Mutational analysis of a nanobody against a bacterial zinc-binding protein

The target was a bacterial zinc-binding protein, or possibly one domain of it: MSVQCACSAAPKLVFSCSGAADVGEIADQAVRLVSREGRGKMFCLAGIGGRVSGIMRSTEAASGIVAVDGCPLNCARKSLEEAGFTEFKHVQLAALGLNKGQSAVTQESIRLVADSVNAMLDAV

The starting nanobody, numbered sequentially along its chain, was: QVQLVESGGGLVQAGGSLTLSCVASGRTSSLMNMGWFRQAPGKEREFVAAIYSYSGRTNYADSVKGRFTISRDDAKNTVYLQMNSLKPEETAVYYCAAAKRFSREFPVEKADYWGQGTQVTVSS

This is the structural model for those sequences.
Amino acid sequence: MSVQCACSAAPKLVFSCSGAADVGEIADQAVRLVSREGRGKMFCLAGIGGRVSGIMRSTEAASGIVAVDGCPLNCARKSLEEAGFTEFKHVQLAALGLNKGQSAVTQESIRLVADSVNAMLDAV
Amino acid sequence: QVQLVESGGGLVQAGGSLTLSCVASGRTSSLMNMGWFRQAPGKEREFVAAIYSYSGRTNYADSVKGRFTISRDDAKNTVYLQMNSLKPEETAVYYCAAAKRFSREFPVEKADYWGQGTQVTVSS
Repeated sequence: MSVQCACSAAPKLVFSCSGAADVGEIADQAVRLVSREGRGKMFCLAGIGGRVSGIMRSTEAASGIVAVDGCPLNCARKSLEEAGFTEFKHVQLAALGLNKGQSAVTQESIRLVADSVNAMLDAV
Repeated sequence: QVQLVESGGGLVQAGGSLTLSCVASGRTSSLMNMGWFRQAPGKEREFVAAIYSYSGRTNYADSVKGRFTISRDDAKNTVYLQMNSLKPEETAVYYCAAAKRFSREFPVEKADYWGQGTQVTVSS
């Protein structure tokens, strides 16, 4: 199989919250799984918060953005909004039935969230 | 908290060239987009060109592609519009605009700050 880079296509970016709770761990692991599978590229939310120029530049160039939040504080969404990015899809784990303090970190729950993120990536 | 001052307008013959400048002052580090709009007599203000703060990518109205170039000098907080091969129908007041929120297309309703405008008159 030939691997030819389509250099005109900017990647789709996925930002995960960094919460320590069960749902934060699920969100982080799901986004890493999505990134390994190649449907989107996990990007550095801390770089958004810090206005790190390389992260900001890549985010401006992204072909689509998905933000993933484990708990209702919505740190990923709010970080992007505070930095001036308002056009993205948002996955909130509670909407998938995963509530803080009640959600086992398992391959099953991680897959559930990754599938939702992939669906959002197809829509951006 | 951001002031935009345009300069460089004037009278030019069709086929001629003109360079507009827009100096931004105040809290300019918050700006995600800068660009140019124009308004001909009796018409709505229309998008001309935009430049992104971090990537420097540019976007142009179809009617000016290939003839107009937007650029910026970050050290001077200045955005330029080089206008070549000017046509009489491009006679308008040209406005510099800036936004705190990122948008790929920079629609007129997203502009947070406007300059006073500079008149460009293209004679036959």

All structures and binding effects described here were inferred by computation rather than observed.

1. The binder was altered by S53D in CDR2, and its predicted grip on the target was thereby greatly loosened. The serine had only grazed target E60, and with aspartate in its place the binder could not be positioned reliably. A likely cause was repulsion between the new carboxylate and that of the glutamate. The starting sequence remained the working design.

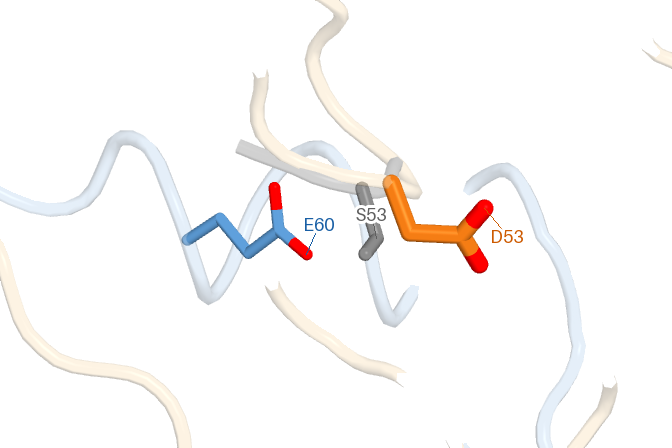
The S53D site beside target E60, with the old side chain in gray, the new one in orange and the target residue in blue. Each close-up shows one of several predicted models, with close polar atoms joined by dashes; the text goes by what most predictions agree on, which may be fewer bonds.

2. Introducing S103G into CDR3 sharply decreased the binder's computed affinity. The serine had made only marginal contact with target E87, which hardly explained why the mutant lacked a credible bound arrangement. Glycine may have made the loop too flexible to hold the neighbouring F102 and R104 against the target. The mutation was discarded.

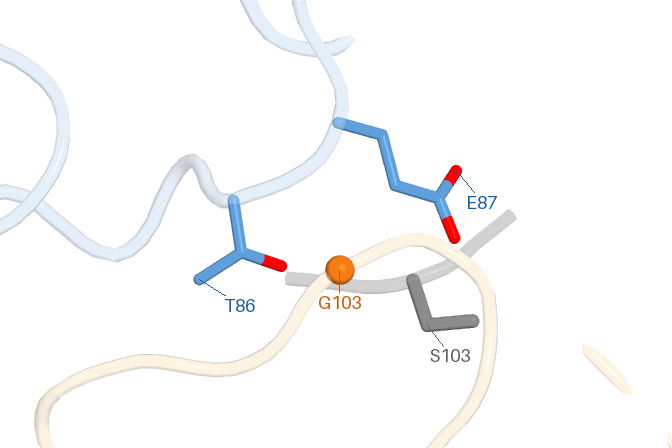
The S103G site with target T86 and E87.

3. When F102Y was introduced into CDR3, the prediction was much looser binding. The phenylalanine had rested against target E60 and F85, while its backbone formed a hydrogen bond with that of target G84. No dependable complex emerged with tyrosine, suggesting that the site had no room or no polar partner for the added hydroxyl. F102 was retained.

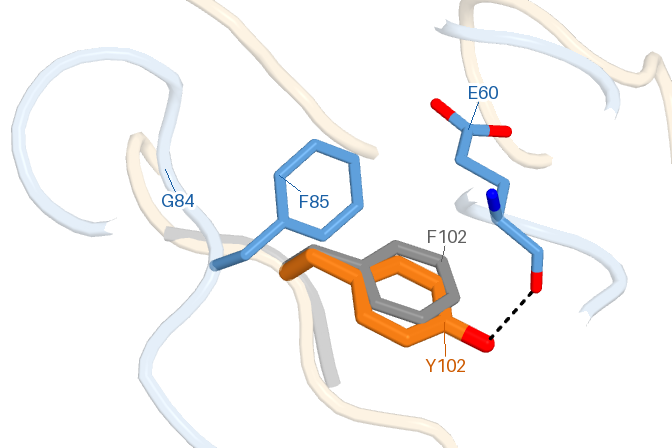
The F102Y site with target E60, G84 and F85.

4. S53K in CDR2 rendered the binder more potent in its predicted binding. Like the serine, the lysine only brushed target E60, so no new contact accounted for the gain. Attraction between opposite charges, which needs no close packing, was a plausible reason and also fitted the loss with aspartate. This became the working design.

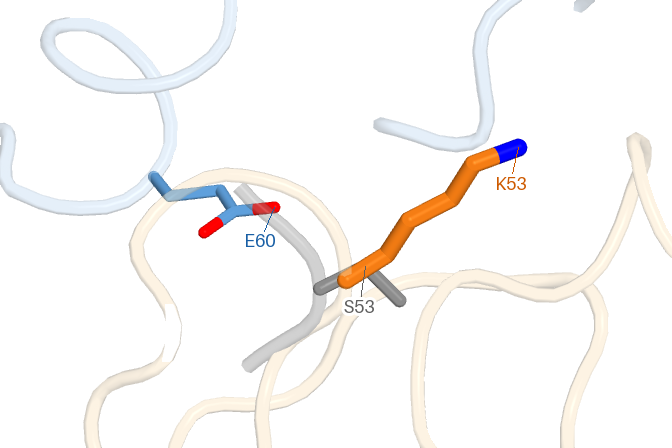
The S53K site with target E60.

5. Once the binder acquired Y54L in CDR2, the complex was expected to be far less stable. The tyrosine had lain across the helical target residues M56, R57 and E60, with a hydrogen bond from its backbone to E60. Leucine left the binding mode uncertain, perhaps because a shorter, branched side chain could not cover the helix as a flat ring had. The mutation was dropped.

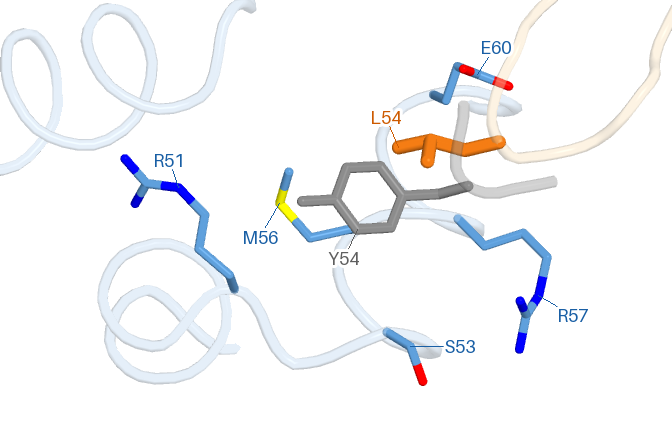
The Y54L site with target R51, S53, M56, R57 and E60.

6. CDR3 was altered by R101Y, which tightened the binder's modelled grip. The arginine had leaned on target T86, whereas the tyrosine met both T86 and G84 in the same target loop. Because glycine leaves its backbone exposed, that loop may have offered a good seat for a flat ring. Although binder M32 lost its contact with target M56, the mutation was carried forward alongside S53K.

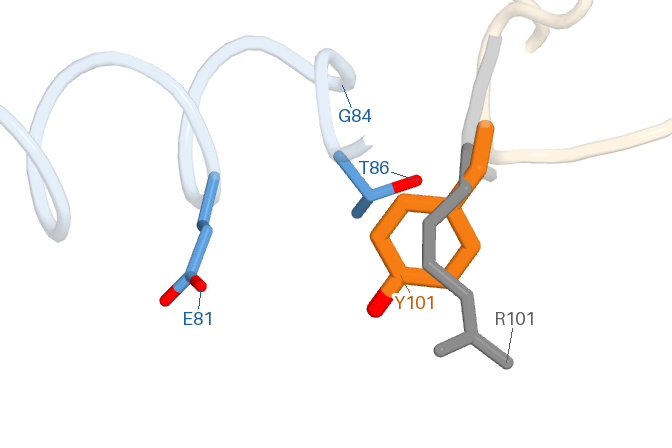
The R101Y site with target E81, G84 and T86.

7. Introducing Y52F into CDR2 left the predicted affinity essentially unchanged. The tyrosine had packed against target E60, while the phenylalanine scarcely reached it. Neither the hydroxyl nor that packing therefore appeared to contribute much. The working design kept Y52.

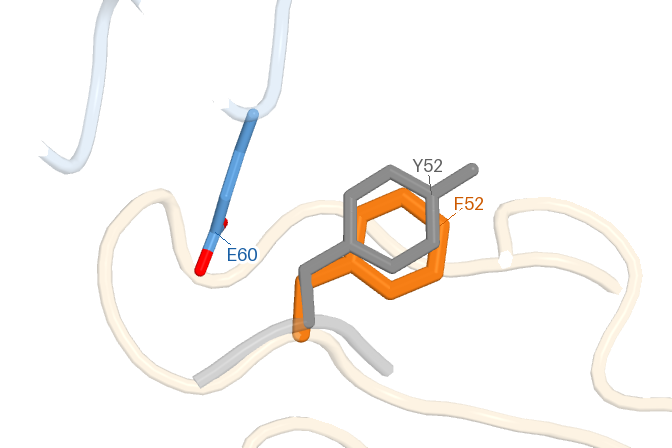
The Y52F site with target E60.

8. When K53Y+F102P was introduced across CDR2 and CDR3, computed binding became far looser. Binder K53 had lightly touched target E60, and F102 had supplied packing against target E60 and F85 and a backbone hydrogen bond with G84. The double mutant had no well-defined position on the target. Proline lacks both an aromatic ring and a backbone NH, and tyrosine removed the positive charge at position 53, so either mutation could have been responsible. Neither was kept.

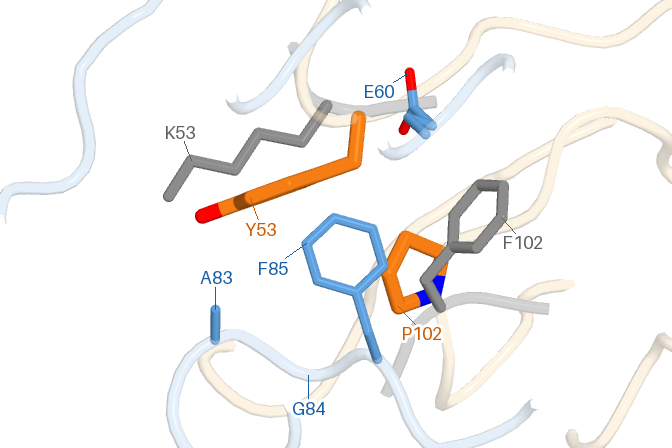
The K53Y+F102P sites with target E60, A83, G84 and F85.

9. Y54F in CDR2 made the binder less potent at binding the target, according to the prediction. The phenylalanine preserved the contacts with target M56, R57 and E60 and the backbone hydrogen bond to E60, and it also reached target S53. The contacts thus did not explain the loss, although the hydroxyl may have suited this largely polar surface. Tyrosine stayed in the working design.

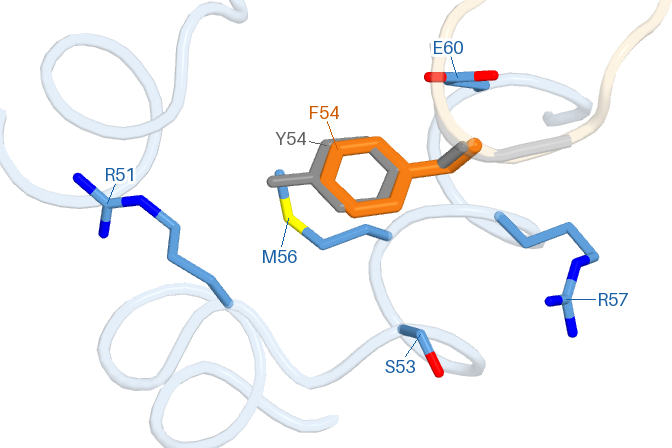
The Y54F site with target R51, S53, M56, R57 and E60.

10. With K53L+Y54F in CDR2, the modelled complex was much less stable. Binder K53 had skimmed target E60 and Y54 had covered target M56, R57 and E60, but their replacements could not be placed with any certainty. Since Y54F alone had cost less, leucine at position 53 probably added to the damage, possibly by removing the charge near the glutamate. The pair was rejected.

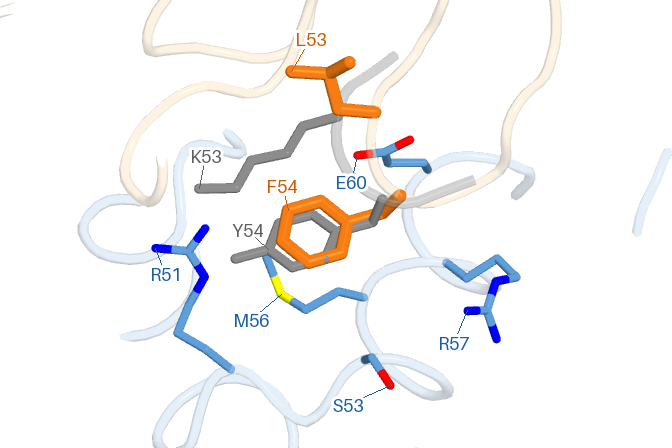
The K53L+Y54F sites with target R51, S53, M56, R57 and E60.

11. The binder was altered by Y101P in CDR3, and its computed hold on the target weakened severely. The tyrosine had lain against target G84 and T86, whereas the proline design gave no trustworthy complex. Beyond removing the aromatic ring, proline may have constrained the backbone next to binder F102 and disturbed its hydrogen bond. Y101 was retained.

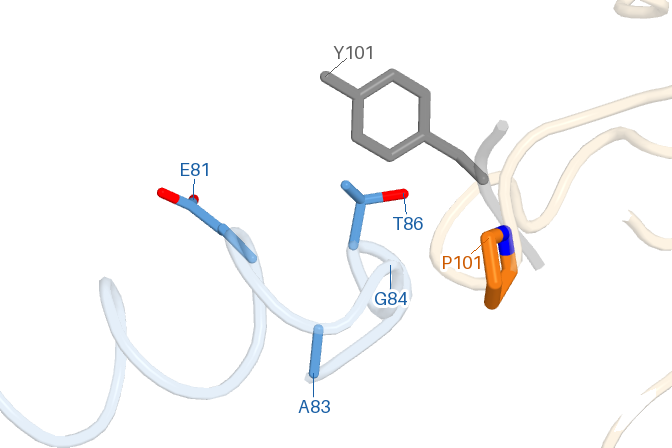
The Y101P variant laid onto the earlier design's pose, with target E81, A83, G84 and T86.

12. Introducing Y54W+R57S into CDR2 increased the predicted affinity. The tryptophan kept the tyrosine's contacts with target M56, R57 and E60, including the backbone hydrogen bond, and extended to target R51 and S53. Binder R57 had by this stage only grazed target A61, and the serine replacing it made no persistent contact. Elsewhere, binder R104 gained a hydrogen bond to the backbone of target E60. A broad indole is well suited to lying against methionine and arginine side chains, but this design could not separate the two mutations. Both entered the working design.

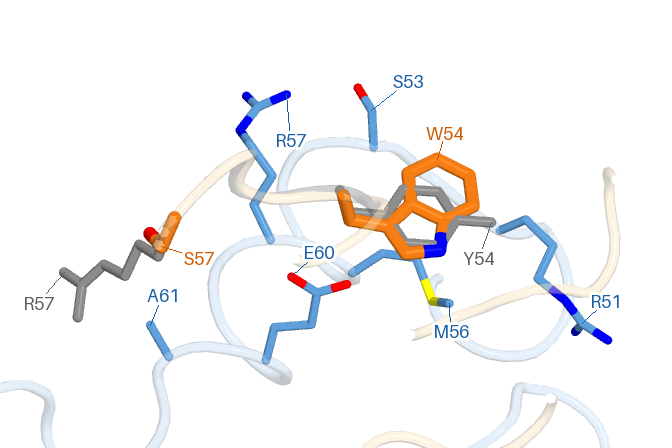
The binder's Y54W+R57S sites with target R51, S53, M56, R57, E60 and A61.

13. When W54F was introduced into CDR2, much looser binding was predicted. The phenylalanine still met target M56, R57 and E60 and kept the backbone hydrogen bond, but it lost target R51 and S53. This single mutation supported a role for the tryptophan itself. Taken with the tyrosine and leucine designs, it suggested a preference for a large aromatic side chain, perhaps one bearing a polar group. W54 was kept.

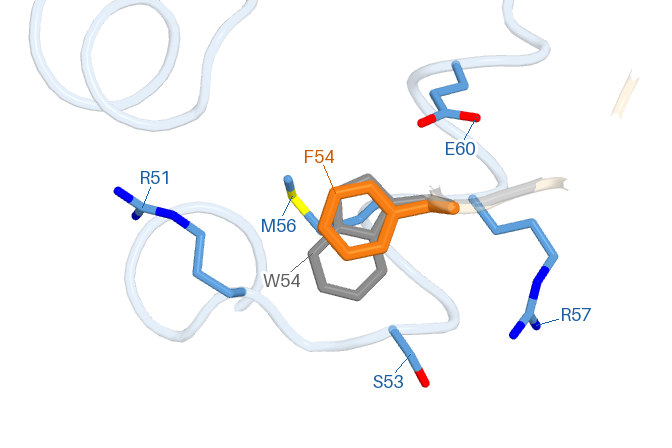
The W54F site with target R51, S53, M56, R57 and E60.

14. K53S+W54Y, which restored two starting residues in CDR2, rendered the binder far less potent in its computed binding. The serine, like the lysine, made only slight contact with target E60. The tyrosine held on to target M56 and E60, along with the backbone hydrogen bond, but gave up target R51, S53 and R57. Reduced coverage and the lost charge may both have contributed. The working design was unchanged.

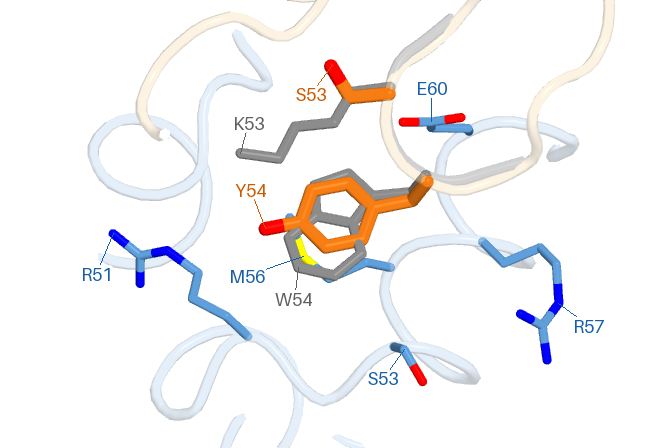
The binder's K53S+W54Y sites with target R51, S53, M56, R57 and E60.

15. Once the binder acquired S55K in CDR2, the complex was predicted to be less stable. The serine had formed hydrogen bonds to target E60 through both backbone and side chain, and the lysine kept only the backbone bond. Packing against E60 also shifted from binder W54 to Y52. A small, well-placed hydroxyl apparently served this glutamate better than another positive charge did, and the mutation was not adopted.

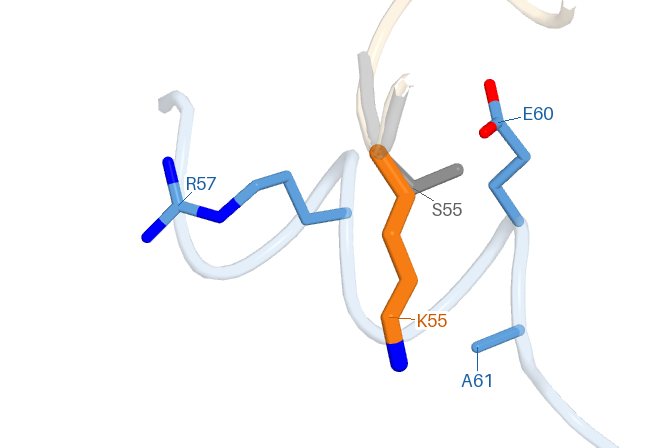
The S55K site with target R57, E60 and A61.

The best design overall was design 12, which carried S53K+Y54W+R57S+R101Y. It was predicted to bind far better than the starting nanobody, and its interface was modelled with confidence.

Its sequence was: QVQLVESGGGLVQAGGSLTLSCVASGRTSSLMNMGWFRQAPGKEREFVAAIYKWSGSTNYADSVKGRFTISRDDAKNTVYLQMNSLKPEETAVYYCAAAKYFSREFPVEKADYWGQGTQVTVSS

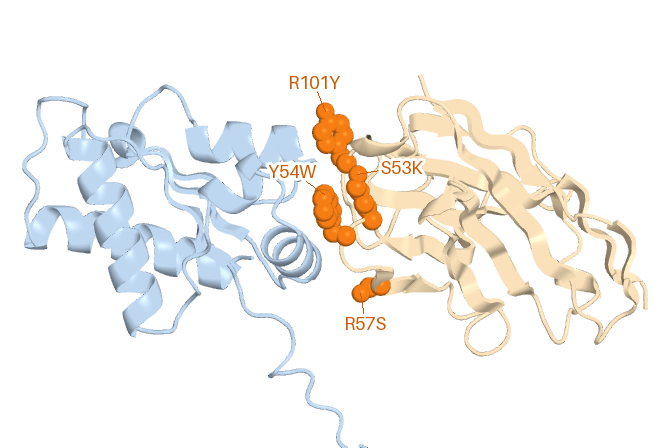
The whole final complex, with the target in pale blue, the binder in pale orange and the side chains that differ from the start as orange spheres.

The predictions favoured a binder that engaged both the target helix around E60 and the target loop from G84 to T86. On the helix, they favoured a large aromatic residue at binder position 54, where tryptophan spanned target M56, R57 and E60 and reached out to S53 and the adjoining loop residue R51. Target E60 was best served by a hydrogen-bonding serine at binder position 55 and a nearby lysine at position 53. The hydroxyl of binder Y52 appeared dispensable, and binder position 57 made no steady contact in the best design.

On the loop, the predictions favoured tyrosine at binder position 101, against target G84 and T86, and phenylalanine at position 102, bridging target E60 and F85 while pairing its backbone with G84. Binder M32 also lay against target G84 and F85, and binder R104 formed hydrogen bonds to the backbone of target E60 and A62, although neither position was varied. The predictions disfavoured an acidic residue at binder position 53, smaller side chains at 54, lysine at 55, proline at 101, an added hydroxyl at 102 and glycine at 103.